The starting design was a nanobody against YabP, a sporulation protein from a Bacillota bacterium. It sat against two stretches of the target, around residues 32 to 37 and 57 to 61, much of which is strand. All effects on binding described here, like the structures behind them, came from computational prediction and not from experiments.

Target sequence: MLDDRKRVSTPFQHKLTITEREAVVVDGVNNVESFDDQEVILETTSGMLILHGREFHIKQLNLDQGNLIIEGYVMGLEYAEEMGKKARGFLERLFK

Starting nanobody, numbered sequentially along the chain rather than by an antibody scheme: QVQLVESGGGSVQAGGSLRLSCAASGSISSILLVGWFRQAPGKEREGVAALEPLLGKTYYANSVKGRFTVSLDNAKNTVYLQMNSLKPEDTALYYCAASSELDIKRLKPSLYNYWGQGTQVTVSA

Predicted structure:
Amino acid sequence: MLDDRKRVSTPFQHKLTITEREAVVVDGVNNVESFDDQEVILETTSGMLILHGREFHIKQLNLDQGNLIIEGYVMGLEYAEEMGKKARGFLERLFK
Amino acid sequence: QVQLVESGGGSVQAGGSLRLSCAASGSISSILLVGWFRQAPGKEREGVAALEPLLGKTYYANSVKGRFTVSLDNAKNTVYLQMNSLKPEDTALYYCAASSELDIKRLKPSLYNYWGQGTQVTVSA
């Protein structure tokens, strides 16, 4: 997507499916806030979702449908209600 | 399907500048990575620069850092490569490429699904 405007009108329910800790399908995705091979941060219709792991690879992202497919080894996940200076400080403390 | 059309290639003296353009059309909402690659005669195609449209992050080969800048114009669905301080070794066929996938190896040609036809850049001493 070359247009980085936020998609706001998706009616999709948030759902997270993790298969064998190696494949992650996420529905209800409004935006990808951050991505690298060990951490993915997503804005979802149910809050900010943080995925932790190794060798993350985005196989597909469709923001019009709110769908994301990630491959990689999943080590953990948590939800945070906002993403700002406080939320990033919280995430940094979790990784120490 | 995504179509990529490069333009802006040409001949320039060493030390000069060129700006390449890559216009994208088609199913571009799925594109997570856009890159510039180059291939000189007798050499392997190599990554030059890449940009993540969603996050705005940019990546550069060591050989072009500080001289080349990749940027995006969302309104025109066009990615640019500004090439400054050009050297004869920058002479190559330059390709725009795009990927619907993303991983850590942003400059690896095998990550990219879609390719343009290439535009020639020739830098004379």
């Amino acid at each position: 997507m070359l247009d980085d405007r936020k998609r706001v009108s998706t009616p999709f329910q948030h759902k997270l499916t993790i298969t064998e800790r190696e494949a992650v399908v996420v529905d209800g995705v409004n935006n990808v806030e951050s991505f690298d091979d060990q951490e993915v941060i997503l804005e979802t219709t149910s809050g900010m979702l943080i995925l932790h792991g190794r060798e993350f690879h985005i196989k597909q992202l469709n923001l019009d449908q709110g769908n994301l497919i990630i491959e990689g080894y999943v080590m953990g996940l948590e939800y945070a209600e906002e993403m700002g200076k406080k939320a990033r400080g919280f995430l940094e403390r979790l990784f120490k | 399907q995504v179509q990529l059309v490069e333009s802006g290639g040409g001949s320039v003296q060493a030390g000069g500048s060129l700006r390449l353009s890559c216009a994208a059309s088609g199913s571009i909402s799925s594109i997570l990575l856009v890159g510039w690659f180059r291939q000189a005669p007798g050499k392997e195609r190599e990554g030059v620069a890449a940009l993540e449209p969603l996050l705005g992050k940019t990546y550069y080969a060591n050989s072009v850092k500080g001289r080349f800048t990749v940027s995006l114009d969302n309104a025109k669905n066009t990615v640019y490569l500004q090439m400054n301080s050009l050297k004869p070794e920058d002479t190559a066929l330059y390709y725009c490429a795009a990927s619907s996938e993303l991983d850590i190896k942003r400059l690896k040609p095998s990550l990219y699904n879609y390719w343009g036809q290439g535009t020639q850049v020739t830098v004379s001493a």

From CDR1, Leu32 rested on the target's Ile58 and Leu61, while Leu54 and Leu55 of CDR2 lay on the target's Val32 and Ser34, respectively. CDR3 supplied Glu101, Leu102, Asp103 and Ile104, which between them reached the target's Phe35, Asp37, His57, Ile58 and Lys59. Each variant was built on the baseline, meaning the best design up to that point, and compared with it.

The first variant, Ile104Lys, replaced a CDR3 side chain that packed against the target's Asp37. Predicted affinity was lower, and the starting design remained the baseline. The variant could not be placed on the target with confidence. A lysine beside an aspartate suggests a salt bridge, but the long, flexible side chain may have been a poor fit for the space.

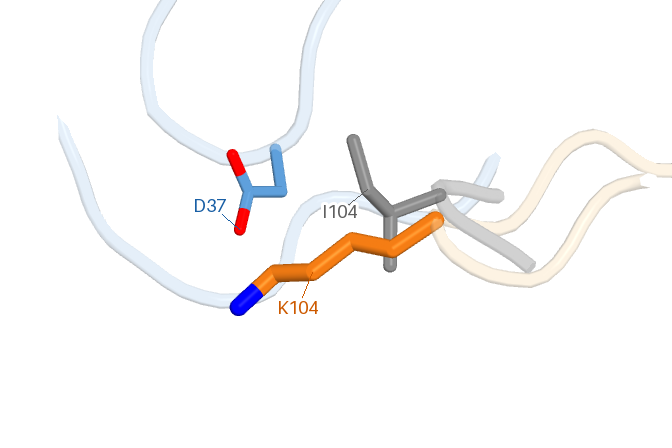
Ile104Lys laid onto the baseline's pose near the target's Asp37, with the old side chain in gray, the new one in orange and target residues in blue. Each close-up shows one of several predicted models, with close polar atoms joined by dashes; the discussion ignores those that don't recur across predictions.

Pro53Glu/Ser100Arg changed a CDR2 proline with no consistent target contact and a CDR3 serine that grazed the target's Ile58, Lys59 and Gln60. The pair was predicted to be harmful, and no reliable pose emerged. Removing the proline could have loosened CDR2, or the arginine could have been too bulky and too positive beside the target's Lys59.

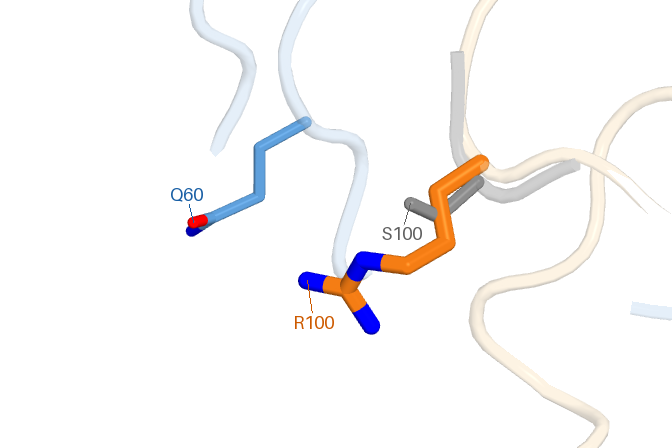
Ser100Arg laid onto the baseline's pose, with the target's Gln60.

Ile31Val trimmed one carbon from a CDR1 residue that had no stable contact with the target. Predicted affinity was essentially unchanged, and the substitution was not adopted. The valine made no lasting contact either, which probably explains the indifference.

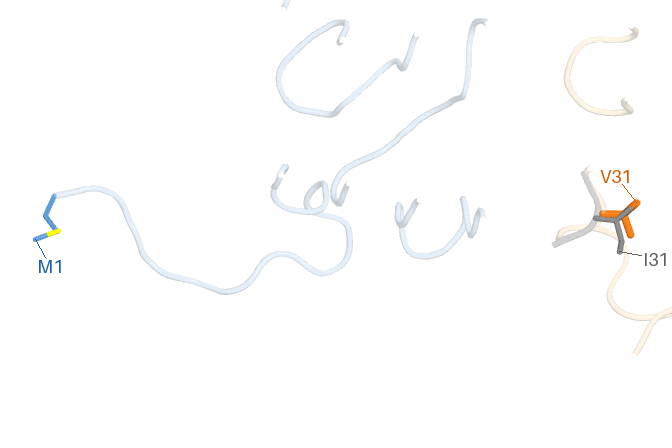
Ile31Val, with the target's Met1.

In Lys57Ser/Leu102Met, the CDR2 lysine had only brushed the target's Phe35. The CDR3 leucine had packed on the target's Phe35 and Ile58 and shared a backbone-to-backbone hydrogen bond with that isoleucine. This variant had lower predicted affinity, and its placement was uncertain. Methionine is hydrophobic but unbranched and more flexible, so it may have filled the leucine's site less well, although the loss of the lysine could also have mattered.

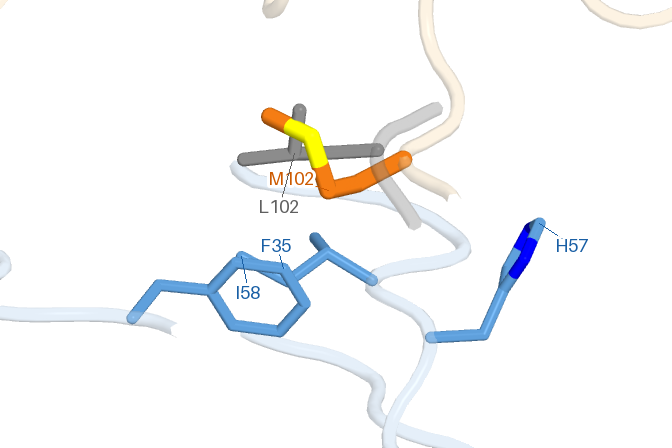
Leu102Met laid onto the baseline's pose, with the target's Phe35, His57 and Ile58.

Ser30Gly/Asp103Ser altered a CDR1 serine in light contact with the target's Leu61 and a CDR3 aspartate that lay against the target's His57 and hydrogen bonded to it. Predicted affinity was much higher, and this variant became the baseline. Gly30 skimmed the target's Arg5 and Leu61. Ser103 still packed on the target's His57 but without the hydrogen bond, and the binder's Glu101 stopped packing on that histidine while keeping its own hydrogen bond to it. The contacts alone did not explain the gain. A small neutral residue may have been easier to bury than a carboxylate, or glycine may have let CDR1 relax, but neither substitution was tested alone.

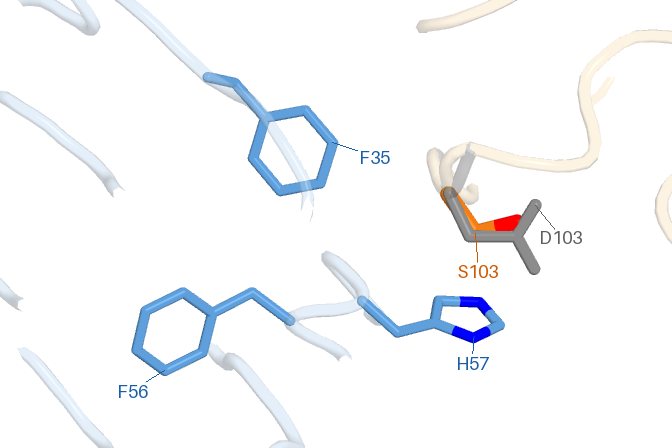
Asp103Ser, with the target's Phe35, Phe56 and His57.

Next came Ser100Asp/Leu102Asn, both in CDR3. The serine lay at the fringe of the target's Lys59 and Gln60, and the leucine was still seated on the target's Phe35 and Ile58. The combination was predicted to be very harmful and gave no trustworthy complex. Asparagine is close to leucine in size, but its polar amide would be poorly satisfied against two hydrophobic side chains. That seemed the likelier cause, though the aspartate could not be cleared.

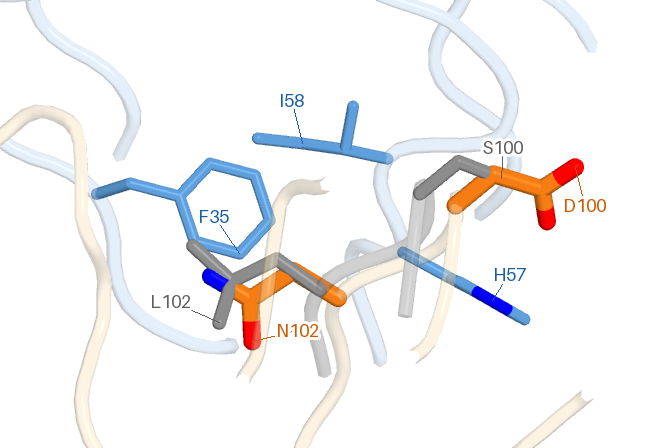
Leu102Asn and Ser100Asp, with the target's Phe35, His57 and Ile58.

Gly30Lys/Ser100Thr enlarged two peripheral residues, the glycine near the target's Arg5 and Leu61 and the serine near its Lys59 and Gln60. Together they were predicted to be harmless, though no improvement, so the baseline stood. Lys30 glanced off the target's Leu61 and Asn62, and Thr100 kept the serine's light contacts. The pose shifted: the binder's Pro53 and Leu72 left the target's Leu2, and its Asn74 lost a hydrogen bond to the backbone of the target's Asp3. These contacts with the target's N-terminus apparently counted for little.

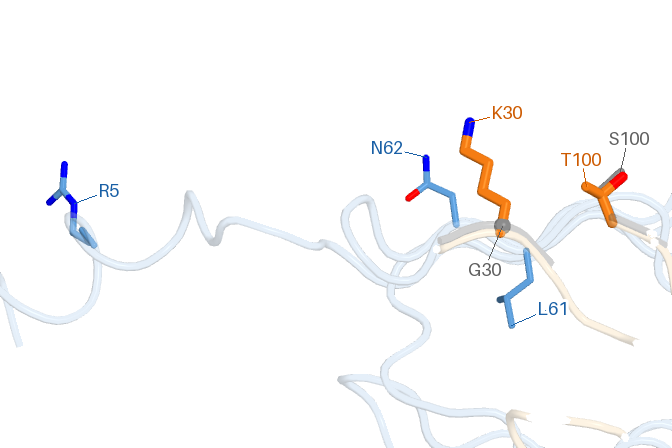
Ser100Thr and Gly30Lys, with the target's Arg5, Leu61 and Asn62.

Leu55Asn/Glu101Gln involved the CDR2 leucine on the target's Ser34 and the CDR3 glutamate, which hydrogen bonded to the target's His57 and both packed and formed a salt bridge with its Lys59. Predicted affinity was far lower, with no dependable pose. The variant gave up a hydrophobic side chain and a paired charge at once, and either loss could have been responsible.

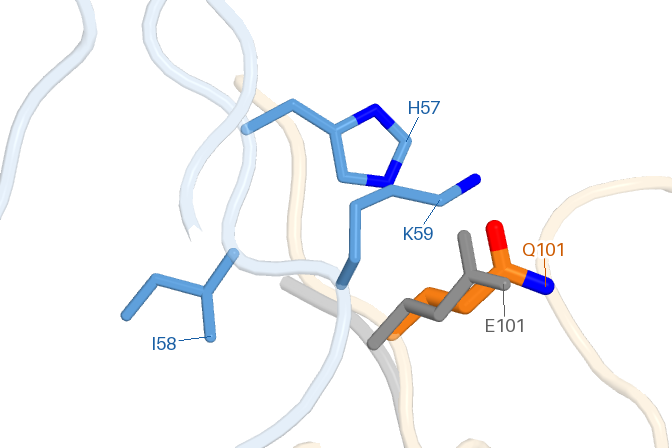
Glu101Gln laid onto the baseline's pose, with the target's His57, Ile58 and Lys59.

Ser100Thr/Leu102Val paired the threonine, at the site bordering the target's Lys59 and Gln60, with a shorter replacement for the leucine on the target's Phe35 and Ile58. The result was a much lower predicted affinity and an unresolved binding position. Because threonine had been tolerated in another pairing, suspicion fell on the valine. It branches close to the backbone and may not have reached the surface that leucine covered.

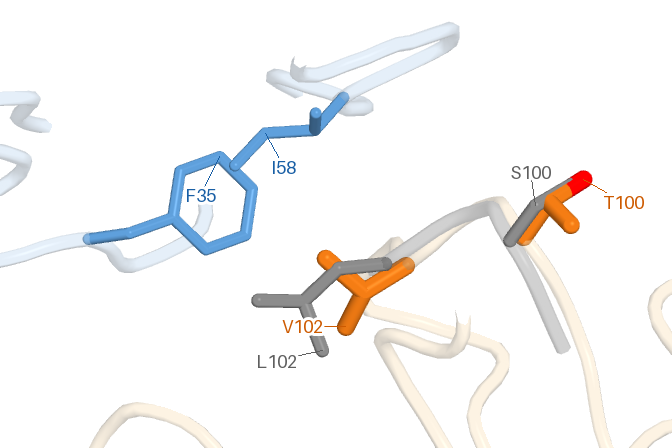
Leu102Val and Ser100Thr, with the target's Phe35 and Ile58.

Glu101Leu put a hydrocarbon side chain in place of the glutamate that engaged the target's His57 and Lys59. On its own, this substitution was predicted to be severely harmful, and the nanobody found no confident placement. Leucine can form neither a side-chain hydrogen bond nor a salt bridge, and whatever packing it offered evidently did not compensate.

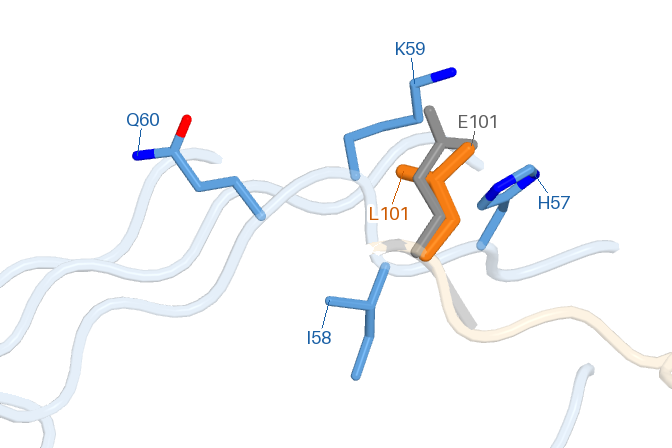
Glu101Leu laid onto the baseline's pose, with the target's His57, Ile58, Lys59 and Gln60.

Ile31Val/Ser100Thr combined two substitutions seen earlier. In the current baseline, Ile31 made a backbone hydrogen bond to the target's Arg5, and Ser100 lightly touched the target's Lys59 and Gln60. The pair was predicted to be helpful and was carried forward. Val31 packed on the target's Leu2, and Thr100 extended its faint contacts to the target's Ile58. Elsewhere, the binder's Leu54 gained packing on the target's Leu63, as did its Asn77 on the target's Leu2. Neither substitution had helped in its earlier setting, so the benefit may have come from a slightly better seating that depended on the surrounding sequence.

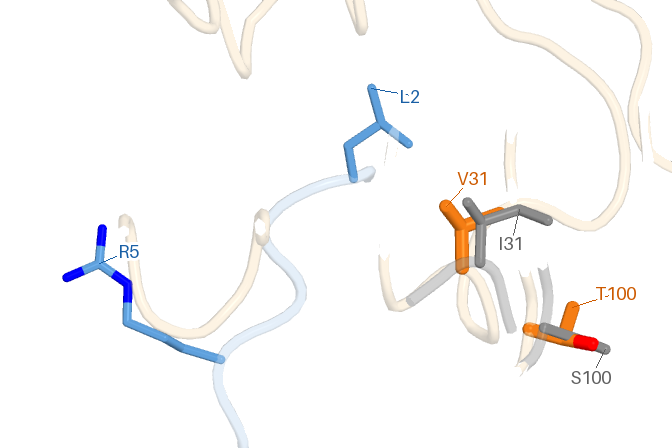
Ile31Val and Ser100Thr, with the target's Leu2 and Arg5.

Ser103Thr added a methyl group to the CDR3 residue resting on the target's His57. Predicted affinity was much lower, and the serine stayed. Thr103 still packed on the histidine and the binder's Glu101 regained packing there, while the binder's Ala24 lost touch with the target's Leu2. These small differences did not account for so large a drop. One possibility is that branching next to the backbone crowded the site or strained the loop.

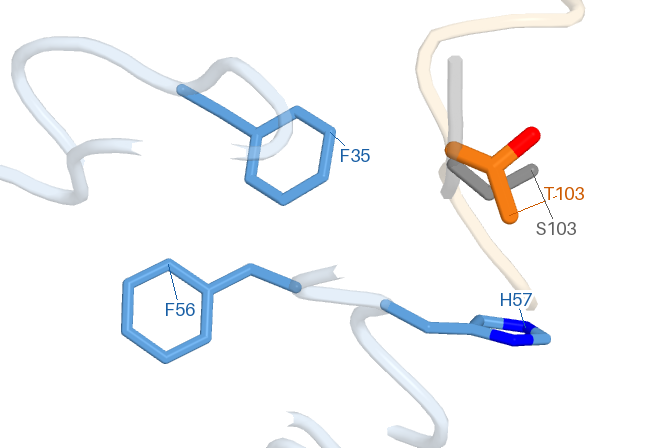
Ser103Thr, with the target's Phe35, Phe56 and His57.

Leu102Lys/Ile104Phe replaced both the leucine on the target's Phe35 and Ile58 and the isoleucine on its Asp37. The prediction was that this would be very harmful, and it yielded no credible pose. A charged amine on a hydrophobic patch would be costly, and the aromatic ring may have been too large beside the aspartate. Their contributions could not be separated.

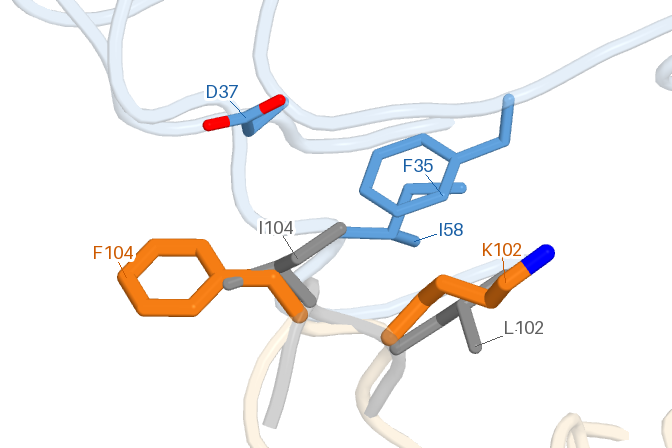
Leu102Lys and Ile104Phe laid onto the baseline's pose, with the target's Phe35, Asp37 and Ile58.

In Leu54Phe/Ser103Val, the CDR2 leucine had been packing on the target's Asp3, Asp4 and Leu63, and the serine on its His57. Predicted affinity was again far lower, and the complex could not be modelled confidently. Valine is branched like threonine and also lacks a hydroxyl, so position 103 may have been enough to explain this. The larger ring at 54 was never examined separately.

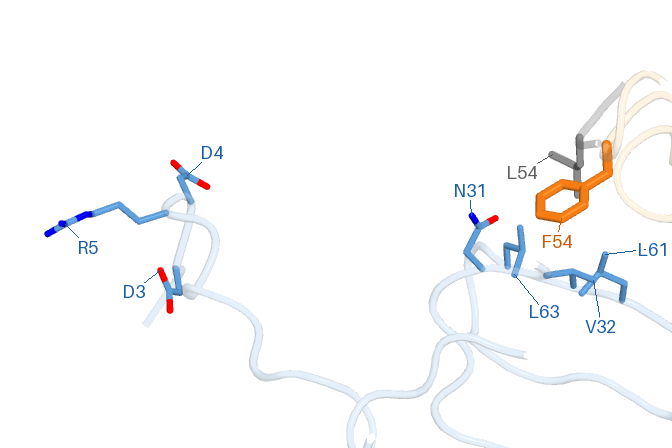
Leu54Phe, with target residues including Asp3, Asp4, Val32 and Leu63.

Ser29Lys/Ser103Thr changed a CDR1 serine that just reached the target's Met1 and Asp4, along with the serine on the target's His57. The variant had lower predicted affinity than the baseline and was set aside. Lys29 packed against the target's Asp64 and formed a salt bridge with it, while Thr103 and the binder's Glu101 both packed on the target's His57. The penalty was smaller than with Ser103Thr alone, suggesting that the new salt bridge recovered part of the loss.

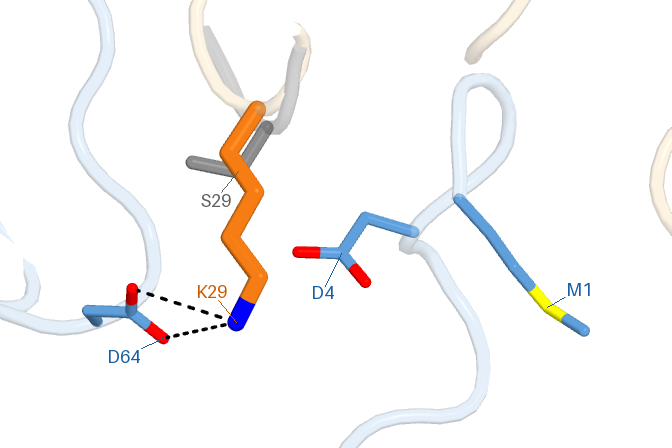
Ser29Lys, with the target's Met1, Asp4 and Asp64.

Ile28Val/Leu55Arg altered a CDR1 isoleucine lying on the target's Met1 and Leu2 and the CDR2 leucine, which by then spanned the target's Glu33, Ser34 and Phe35. This pair was predicted to be harmful. Val28 kept only a weak touch on its two partners, and Arg55 packed on the target's Phe35 alone, with no salt bridge to the nearby Glu33. Reduced packing at either site could have caused the decline.

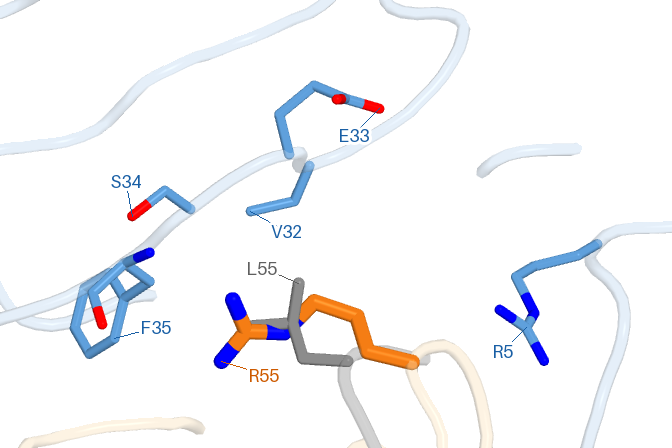
Leu55Arg, with the target's Arg5, Val32, Glu33, Ser34 and Phe35.

Glu101Gln, this time by itself, exchanged a carboxylate for an amide at the residue that hydrogen bonded to the target's His57 and paired with its Lys59. Predicted affinity was much lower, and no convincing pose remained. Glutamine has nearly the same shape and can still hydrogen bond, so this result, together with Glu101Leu, pointed to the negative charge as the essential feature.

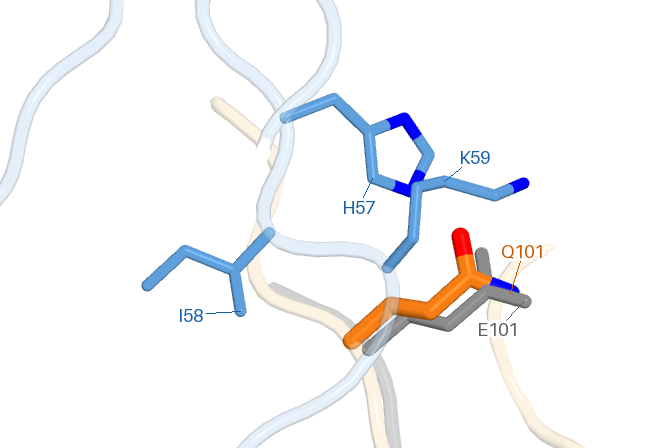
Glu101Gln laid onto the baseline's pose, with the target's His57, Ile58 and Lys59.

Ile104Ser put a small polar residue where the isoleucine packed on the target's Asp37. It was predicted to be helpful and became the new baseline. Ser104 kept the contact with the aspartate, while the binder's Ala24 and Asn77 lost packing on the target's Leu2, and its Asn74 came away from the target's Met1. A compact hydroxyl side chain probably suited the charged neighbor better than a hydrocarbon did, without the length of the lysine tried earlier. No new hydrogen bond appeared to confirm this.

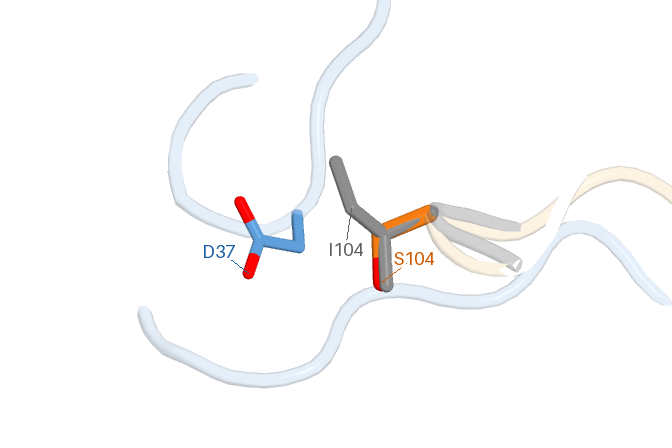
Ile104Ser, with the target's Asp37.

That variant was the best design overall. It carried Ser30Gly/Ile31Val/Ser100Thr/Asp103Ser/Ile104Ser, had a confidently modelled interface, and showed much higher predicted affinity than the starting design.

Final nanobody: QVQLVESGGGSVQAGGSLRLSCAASGSISGVLLVGWFRQAPGKEREGVAALEPLLGKTYYANSVKGRFTVSLDNAKNTVYLQMNSLKPEDTALYYCAASTELSSKRLKPSLYNYWGQGTQVTVSA

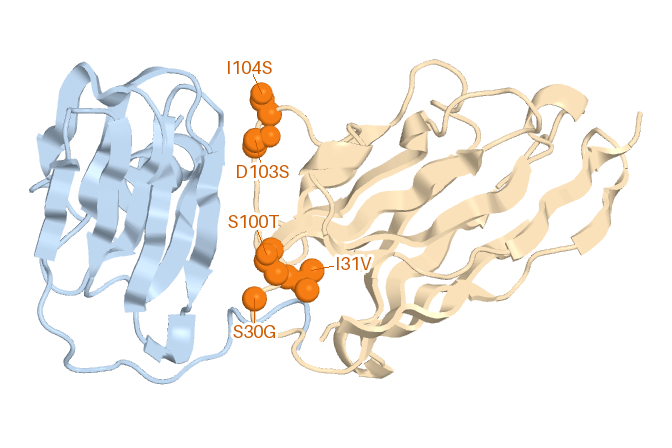
The whole final complex, with the target in pale blue, the binder in pale orange and the side chains that differ from the start as orange spheres.

The predictions favored a binder anchored by CDR3 on the target's His57, Ile58 and Lys59. The clearest requirement was a negatively charged side chain at binder position 101, where glutamate served both the histidine and the lysine and neutral replacements fared badly. At 102 they favored leucine, packed on the target's Phe35 and Ile58 with its backbone bonded to the latter. Every variant that changed it did worse, although each also carried another substitution. Binder positions 103 and 104, facing the target's His57 and Asp37, did best with small, polar serines.

Around that core, the preferred design kept the binder's Leu32 on the target's Ile58 and Leu61, Leu54 on the target's Val32, and Leu55 along the target's Glu33 to Phe35. Support for these leucines was less direct, since the first was never varied and the others were changed only in pairs. Binder positions 30, 31 and 100 allowed some variation, and contacts with the target's N-terminus came and went without tracking the outcome. The predictions argued against neutralizing 101, making 102 shorter, polar or charged, putting threonine or valine at 103, or placing a long side chain such as lysine at 104, even with an opposite charge next to it.